User: What chemical problem does this site on the glycohydrolase toxin TNT-related protein from Actinomycetes pose for an antibody Fv?

Advisor: It mixes arginines and glutamates with nonpolar patches and exposed loop backbone, so a binder must match both charge and shape. All structures and outcomes here come from prediction and may differ from real binding.

User: The target is: DASAWLQKLGVPREYRKEALQSFQPGTVSLEVAGSAQYGLRFFGGGSEALGRYITPNLPATRSDLALPSVNTMERLAQFRITEGSEYISGRVGPNFGYPGGGIQYYVPDPNVLVRVE

The starting Fv is: VH: QVQLVQSGAEVAKPGTSVKLSCKASGYNFTNYNMQWVKQRPGQGLEWIGTIDPYDGRTGYAQKFQGKATLTADKSSKTVYMHLSSLASEDSAVYYCARRIDDEYGYPDYWGQGTSVTVSS VL: DIVMTQSHLSMSTSLGDPVSITCKASQDIYKYLAWYQQKPGQSPRRLIYSASYRDIGVPDRFTGSGAGTDFTFTISSVQAEDLAVYYCQQNYDESSTFGGGTKLEIK

Here is the predicted structure of the unmutated complex.
């Protein structure tokens, strides 16, 4: 139950609907970060490097990640998820006129992300 | 437990410069941009600029290009703002603030503000 | 830089009444707008992000609405602790400009 996982991960009740809607139904799983768990984030414009959503693999397009125009995607950051941290993995749902379908990790506690080269 | 502690009040003569500091604690310093905001007495908030402490990249409002310079020191977890060529309109309270991406609904954090007085 | 305009410098209201504060952007900023509260002698505090979403811990009497260029911030039932200056800020581009502020006063 993805909603129960969000509660366990400390996501406030007010925001759980938005988080669930960011994924295609039936594609989500609760994961535990290993010693080498990484994700990438496109950013730029009004979007900053740190965010709750990161993607494990390239290539990835605006369409795959369903990213809004505020994010110019001109820069790329890499984050390591602190070993032992729980996160949600799944397929990006439709948003902002894009179909999604890429893989994303949802990491609700920004304190478990460490920006790396 | 997140804290932004700003340096003390400054009194300066016109044409000189000052360097203000904002020391961060309680969070991963290089993950978050630090913003600076100016507020003249009885006036509104003006955005000055931002710095990414990870790589030192900055962005400034057009009005503050050449007036303000932001730097960061990872080892001390401190952001600095240098204000050059001080004039009476630079007399204000200056805030640092840690902004989180709009994708989160976490509270923002602000320093207590530093008063700068440029006396003629 | 994107100019943010709050047309009213101040507004008066009575305790318990609703109040709405407006903000206009010089260009389409979609939903990328925040609302801040600053009480006398204090640092600002963000209440609303993405035009309509409340930050954690913000009472539900505070709401935001709008998109594009026209935005509204509403307090459904004004309380004494709501006396403050309210600012909008665009977050569409890196420059993050503020509106001029609207002071809320009690009659």
């Amino acid at each position: 139950d993805a909603s129960a996982w969000l509660q366990k991960l400390g996501v406030p009740r007010e925001y759980r609907k938005e988080a669930l809607q960011s994924f295609q139904p039936g594609t989500v799983s609760l994961e535990v970060a290993g010693s080498a768990q990484y994700g990438l984030r496109f950013f730029g414009g009004g979007s900053e490097a740190l965010g709750r959503y990161i993607t494990p693999n390239l290539p990835a397009t605006r369409s795959d990640l369903a990213l809004p125009s505020v994010n110019t995607m001109e820069r790329l950051a890499q984050f390591r998820i602190t070993e032992g941290s729980e996160y949600i993995s799944g397929r990006v749902g439709p948003n902002f006129g894009y179909p999604g379908g890429g893989i994303q990790y949802y990491v609700p506690d920004p304190n478990v992300l460490v920006r790396v080269e | 437990q997140v804290q932004l502690v700003q340096s003390g009040a400054e009194v300066a003569k016109p044409g000189t410069s000052v360097k203000l500091s904002c020391k961060a604690s309680g969070y991963n310093f290089t993950n978050y941009n630090m913003q600076w905001v100016k507020q003249r007495p009885g006036q509104g908030l003006e955005w000055i600029g931002t710095i990414d402490p990870y790589d030192g990249r900055t962005g400034y409002a057009q009005k503050f290009q050449g007036k303000a310079t932001l730097t960061a020191d990872k080892s001390s977890k401190t952001v600095y703002m240098h204000l050059s060529s001080l004039a009476s309109e630079d007399s204000a309270v200056y805030y640092c603030a840690r902004r989180i991406d709009d994708e989160y609904g976490y509270p923002d954090y602000w320093g207590q503000g530093t008063s700068v007085t440029v006396s003629s | 830089d994107i100019v943010m305009t709050q047309s009213h410098l101040s507004m008066s209201t009575s305790l318990g009444d609703p109040v709405s504060i407006t903000c206009k952007a010089s260009q389409d900023i979609y939903k990328y707008l925040a609302w801040y509260q600053q009480k006398p002698g204090q640092s600002p505090r963000r209440l609303i992000y993405s035009a309509s979403y409340r930050d954690i811990g913000v009472p539900d009497r505070f709401t935001g609405s709008g998109a594009g260029t026209d935005f509204t911030f509403t307090i459904s039932s004004v309380q004494a602790e709501d006396l403050a200056v309210y600012y909008c800020q665009q977050n569409y581009d890196e420059s993050s400009t503020f509106g001029g502020g609207t002071k809320l006063e009690i009659k």

How are residues labelled?

Advisor: Numbering is sequential along each chain. H: and L: mark the binder's heavy and light chains; unprefixed residues are the target's. Each candidate is built on the reference, the best design so far.

User: Take H:E103Q, H:Y104A, H:G105H and L:Y30P together. H:Tyr104 lies against Gly51 and Arg52, bonding to the latter's backbone; the others make little or no contact. Is binding diminished?

Advisor: Yes, greatly, in the prediction. No reliable pose emerges. Losing the ring may matter, but no change is isolated.

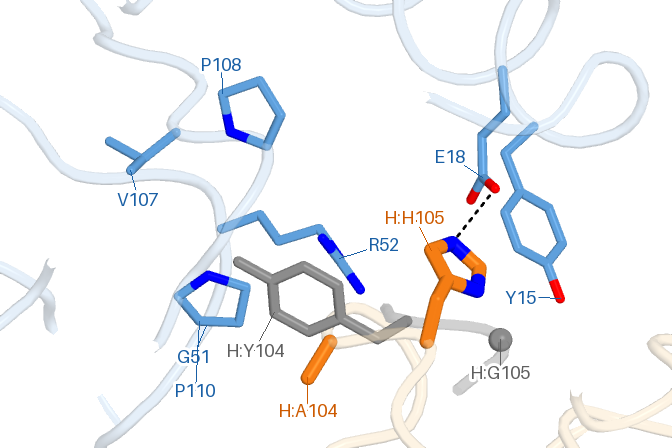
H:Y104A and H:G105H near Tyr15, Gly51 and Arg52, with old side chains gray, new ones orange and target residues blue. Each close-up shows one of several predicted models, with close polar atoms joined by dashes; a bond that most other predictions lack is treated as absent in the text.

User: H:Tyr54 hydrogen-bonds with Val116 and Glu117, L:Tyr32 rests on Val70, L:Tyr53 grazes Glu18, and L:Glu94 skims Gly45 and Gly46. True or false: H:Y54S, L:Y32M, L:Y53N and L:E94S together weaken binding.

Advisor: True, it is predicted to weaken. The pose shifts, H:Ser54 bonds to Arg115, and L:Met32 meets Phe96. New hydrogen bonds apparently cannot offset the lost aromatic packing.

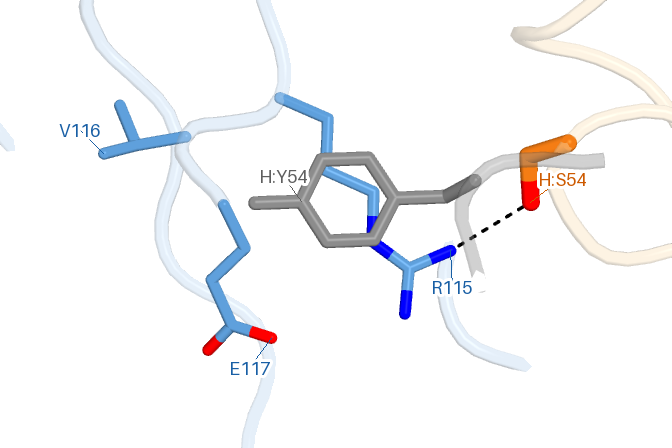
H:Y54S beside Arg115, Val116 and Glu117.

User: With H:N28S, L:Y32F, L:D55P and L:I56V, does the candidate retain less affinity? Beyond L:Tyr32 on Val70, the old residues only brush the target.

Advisor: Yes, it is expected to retain less. L:Phe32 keeps Val70 and adds Pro68, while H:Ser28 drifts clear of Leu113 and Val114. The contacts leave the decline unexplained.

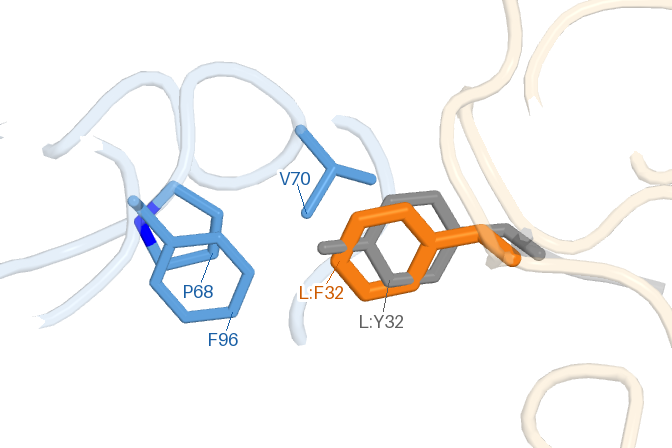
L:Y32F with Pro68, Val70 and Phe96.

User: L:Asp93 in CDR-L3 skims Gly45 and Gly46. Is binding diminished by L:D93E?

Advisor: No, modelled binding is enhanced, and this becomes the reference. L:Glu93 still only skims them. Elsewhere H:Tyr32 bonds to Asn111 and H:Gln35 to Glu48, while H:Arg99 loses its Glu48 salt bridge, so the benefit may be indirect.

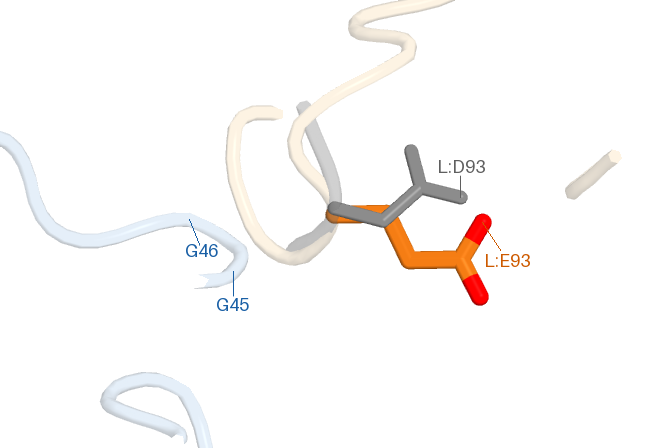
L:D93E beside Gly45 and Gly46.

User: H:Asp52 pairs with Arg75 and Arg115, H:Asp55 with Arg75; H:Tyr106 covers Arg52 and Pro110, and L:Arg54 grazes Tyr15. True or false: H:D52V, H:D55N, H:Y106G and L:R54D together weaken binding.

Advisor: True, predicted binding is far weaker, with no dependable pose. Neutralizing the acids that face those arginines is a plausible cause, though the other changes may contribute.

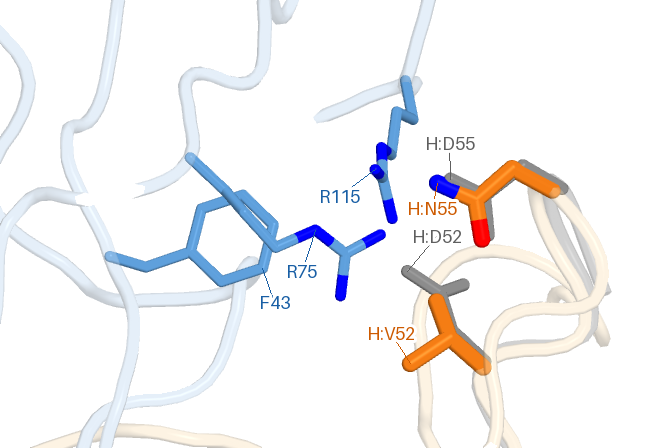
H:D52V and H:D55N, overlaid on the earlier pose, near Phe43, Arg75 and Arg115.

User: H:Pro107 in CDR-H3 has no lasting target contact. Does H:P107L retain less affinity?

Advisor: Yes, far less, as computed. Leucine makes no steady contact either, but H:Tyr104 loses its contact with Pro12 and a hydrogen bond to Arg52. Proline's restricted backbone probably shapes the loop.

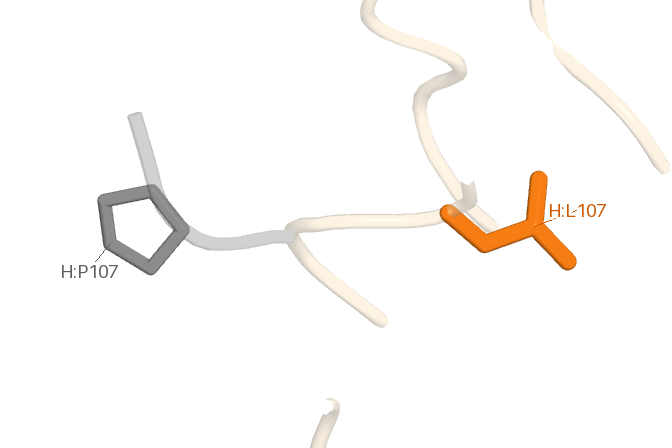
H:P107L, with the old binder overlaid on the new pose and no target residue near enough to draw.

User: H:Tyr54 in CDR-H2 lies on Arg115 and bonds to the Val116 and Glu117 backbone. Is binding diminished by H:Y54F?

Advisor: No, it is predicted to improve, giving a new reference. H:Phe54 lies along all three residues. The ring seems to matter more than the hydroxyl, whose bonds may not repay the cost of shedding water.

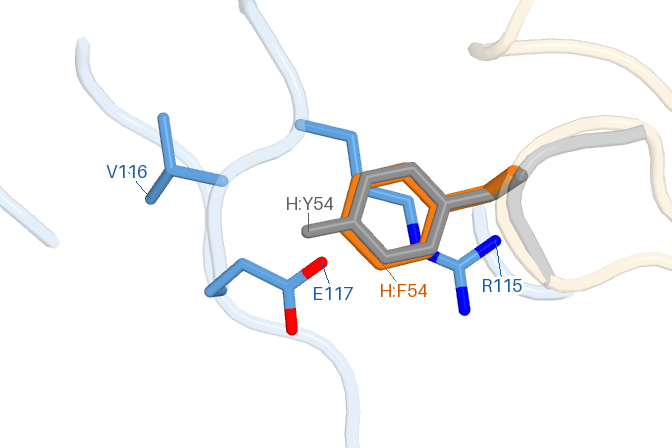
H:Y54F against Arg115, Val116 and Glu117.

User: True or false: H:F54P, replacing that ring along Arg115 to Glu117, weakens binding.

Advisor: True, the prediction is weaker. Proline reaches only Arg115, presumably being too small to cover the stretch.

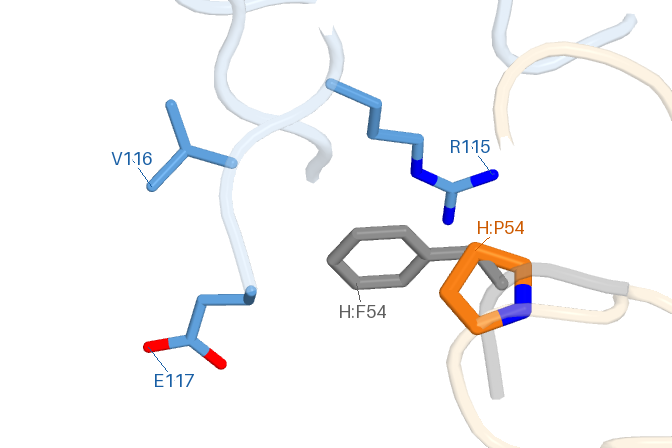
H:F54P with Arg115, Val116 and Glu117.

User: H:Asp52 bridges Arg75 and Arg115. Does H:D52S retain less affinity?

Advisor: Yes, much less is expected. Serine merely brushes Arg115, and both salt bridges vanish. This isolated change suggests the arginines need a negative charge here.

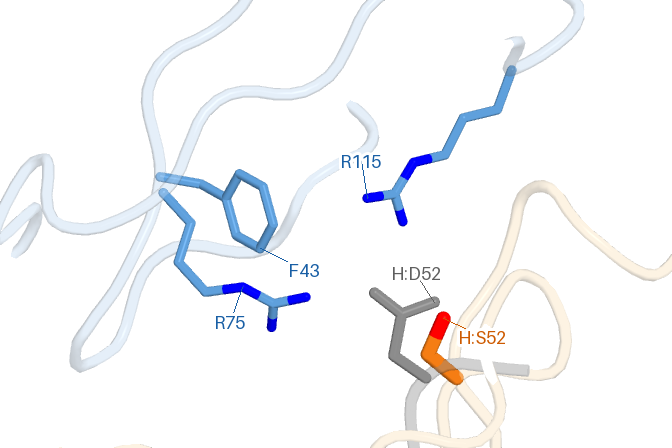
H:D52S near Phe43, Arg75 and Arg115.

User: L:Tyr92 rests on Ser69 and Val70, hydrogen-bonding to Ser69 and, backbone to backbone, to Gly46. Is binding diminished by L:Y92W?

Advisor: Yes, modelled binding is diminished. Tryptophan keeps the packing and backbone bond but loses the Ser69 bond, so this hydroxyl seems useful.

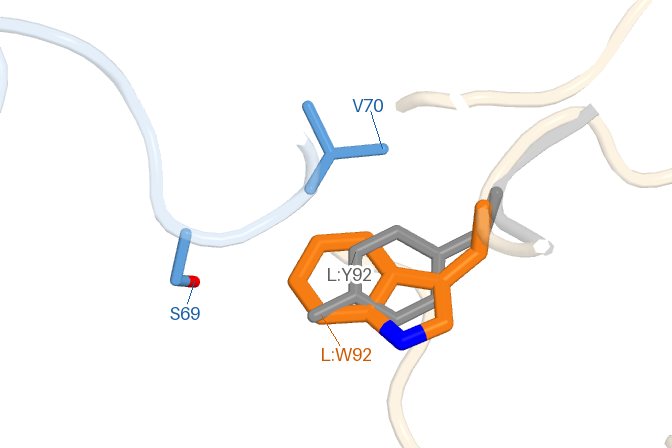
L:Y92W against Ser69 and Val70.

User: H:Asn33 in CDR-H1 sits against Glu48. True or false: H:N33W weakens binding.

Advisor: True, predicted binding falls sharply. Tryptophan touches Phe43 as well as Glu48, but its bulk may crowd this polar spot.

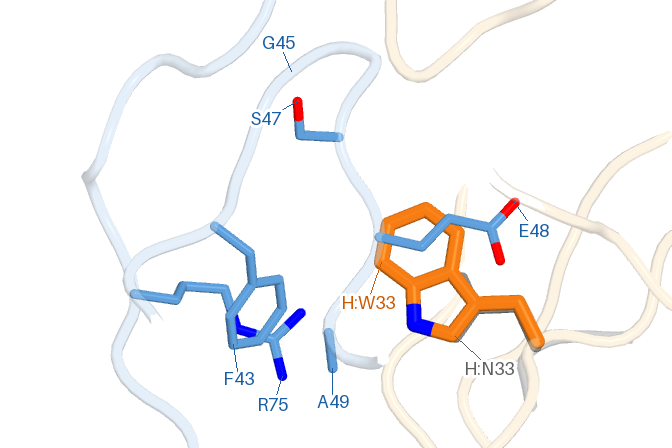
H:N33W among Phe43, Glu48 and Arg75.

User: H:Glu103 in CDR-H3 grazes Tyr15 and Tyr53. Does H:E103D retain less affinity?

Advisor: No, computed affinity is about the same, and the reference stands. The shorter acid only brushes Arg52, apparently too loosely to matter.

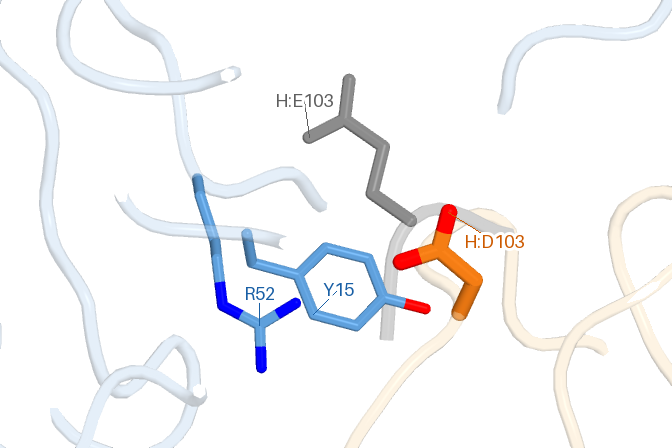
H:E103D near Tyr15 and Arg52, with the old binder overlaid on the new pose.

User: Now combine H:E103D with H:D101E, L:Y53R and L:N91K. H:Asp101 currently lacks steady contact, L:Tyr53 rests on Tyr15, and L:Asn91 skims Gly46 and Val70. Is binding diminished?

Advisor: No, it is predicted to be enhanced, and the reference takes all four changes. H:Glu101 pairs with Arg41 and bonds to the Glu48 backbone, H:Asp103 pairs with Arg52, and L:Arg53 keeps Tyr15 while pairing with Glu18. L:Lys91 stays peripheral. Charge matching probably helps, but no single change can be credited.

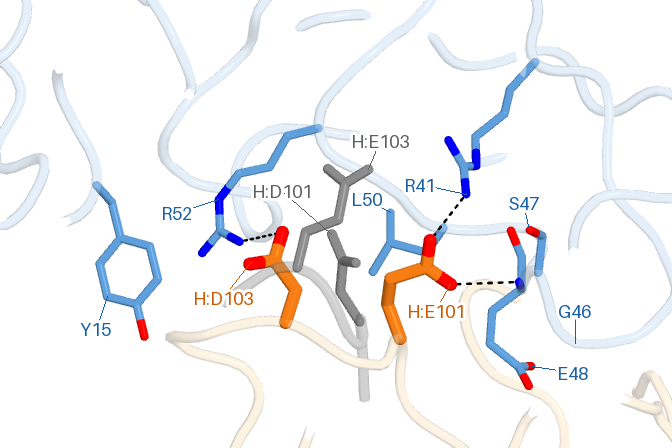
H:D101E and H:E103D with Arg41, Glu48 and Arg52.

User: H:Phe54 covers Arg115 to Glu117; H:Tyr104 lies on Pro12, Tyr15 and Arg52; L:Tyr92 bonds to Ser69; L:Glu94 touches Gly45. True or false: H:F54Y, H:Y104H, L:Y92F and L:E94K together weaken binding.

Advisor: True, it is expected to be far weaker. H:Tyr54 regains its bonds to the backbone, but H:His104 leaves Pro12, L:Phe92 loses Ser69, and L:Lys94 brings positive charge near Arg75. Any of these could contribute.

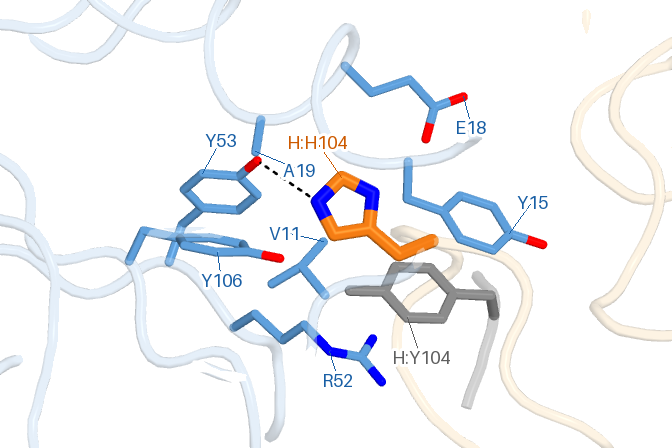
H:Y104H among Tyr15, Glu18, Arg52 and Tyr106.

User: Which design is best overall?

Advisor: The one carrying L:D93E, H:Y54F, H:D101E, H:E103D, L:Y53R and L:N91K, predicted to bind far better than the start, with a confidently modelled interface: VH: QVQLVQSGAEVAKPGTSVKLSCKASGYNFTNYNMQWVKQRPGQGLEWIGTIDPFDGRTGYAQKFQGKATLTADKSSKTVYMHLSSLASEDSAVYYCARRIEDDYGYPDYWGQGTSVTVSS VL: DIVMTQSHLSMSTSLGDPVSITCKASQDIYKYLAWYQQKPGQSPRRLIYSASRRDIGVPDRFTGSGAGTDFTFTISSVQAEDLAVYYCQQKYEESSTFGGGTKLEIK

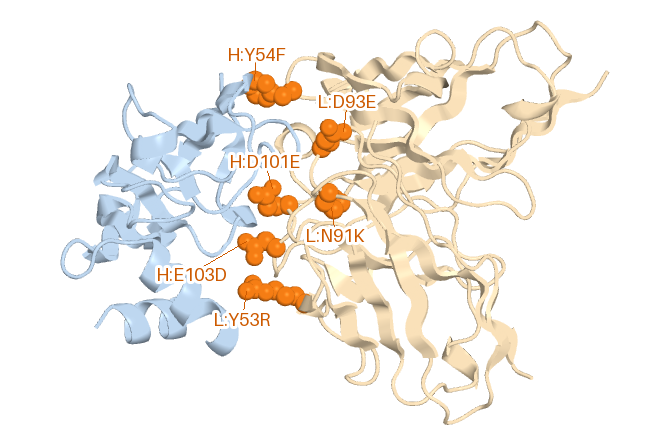
The final complex, target pale blue and binder pale orange, with side chains that differ from the start as orange spheres.

User: What does this target want from a binder?

Advisor: The predictions favor acids facing its arginines, most clearly H:Asp52 at Arg75 and Arg115. H:Asp55, H:Glu101 and H:Asp103 extend that pattern, while H:Arg99 and L:Arg53 meet Glu48 and Glu18, though their individual worth is untested.

They also favor aromatic rings: phenylalanine at H:54 along Arg115 to Glu117, tyrosine at L:92 for Ser69 and Val70, and probably tyrosine at H:104 over Pro12, Tyr15 and Arg52. Keep H:Pro107 and L:Glu93 despite their scant contact. Avoid neutralizing H:52, shrinking H:54, or placing tryptophan at H:33 or L:92.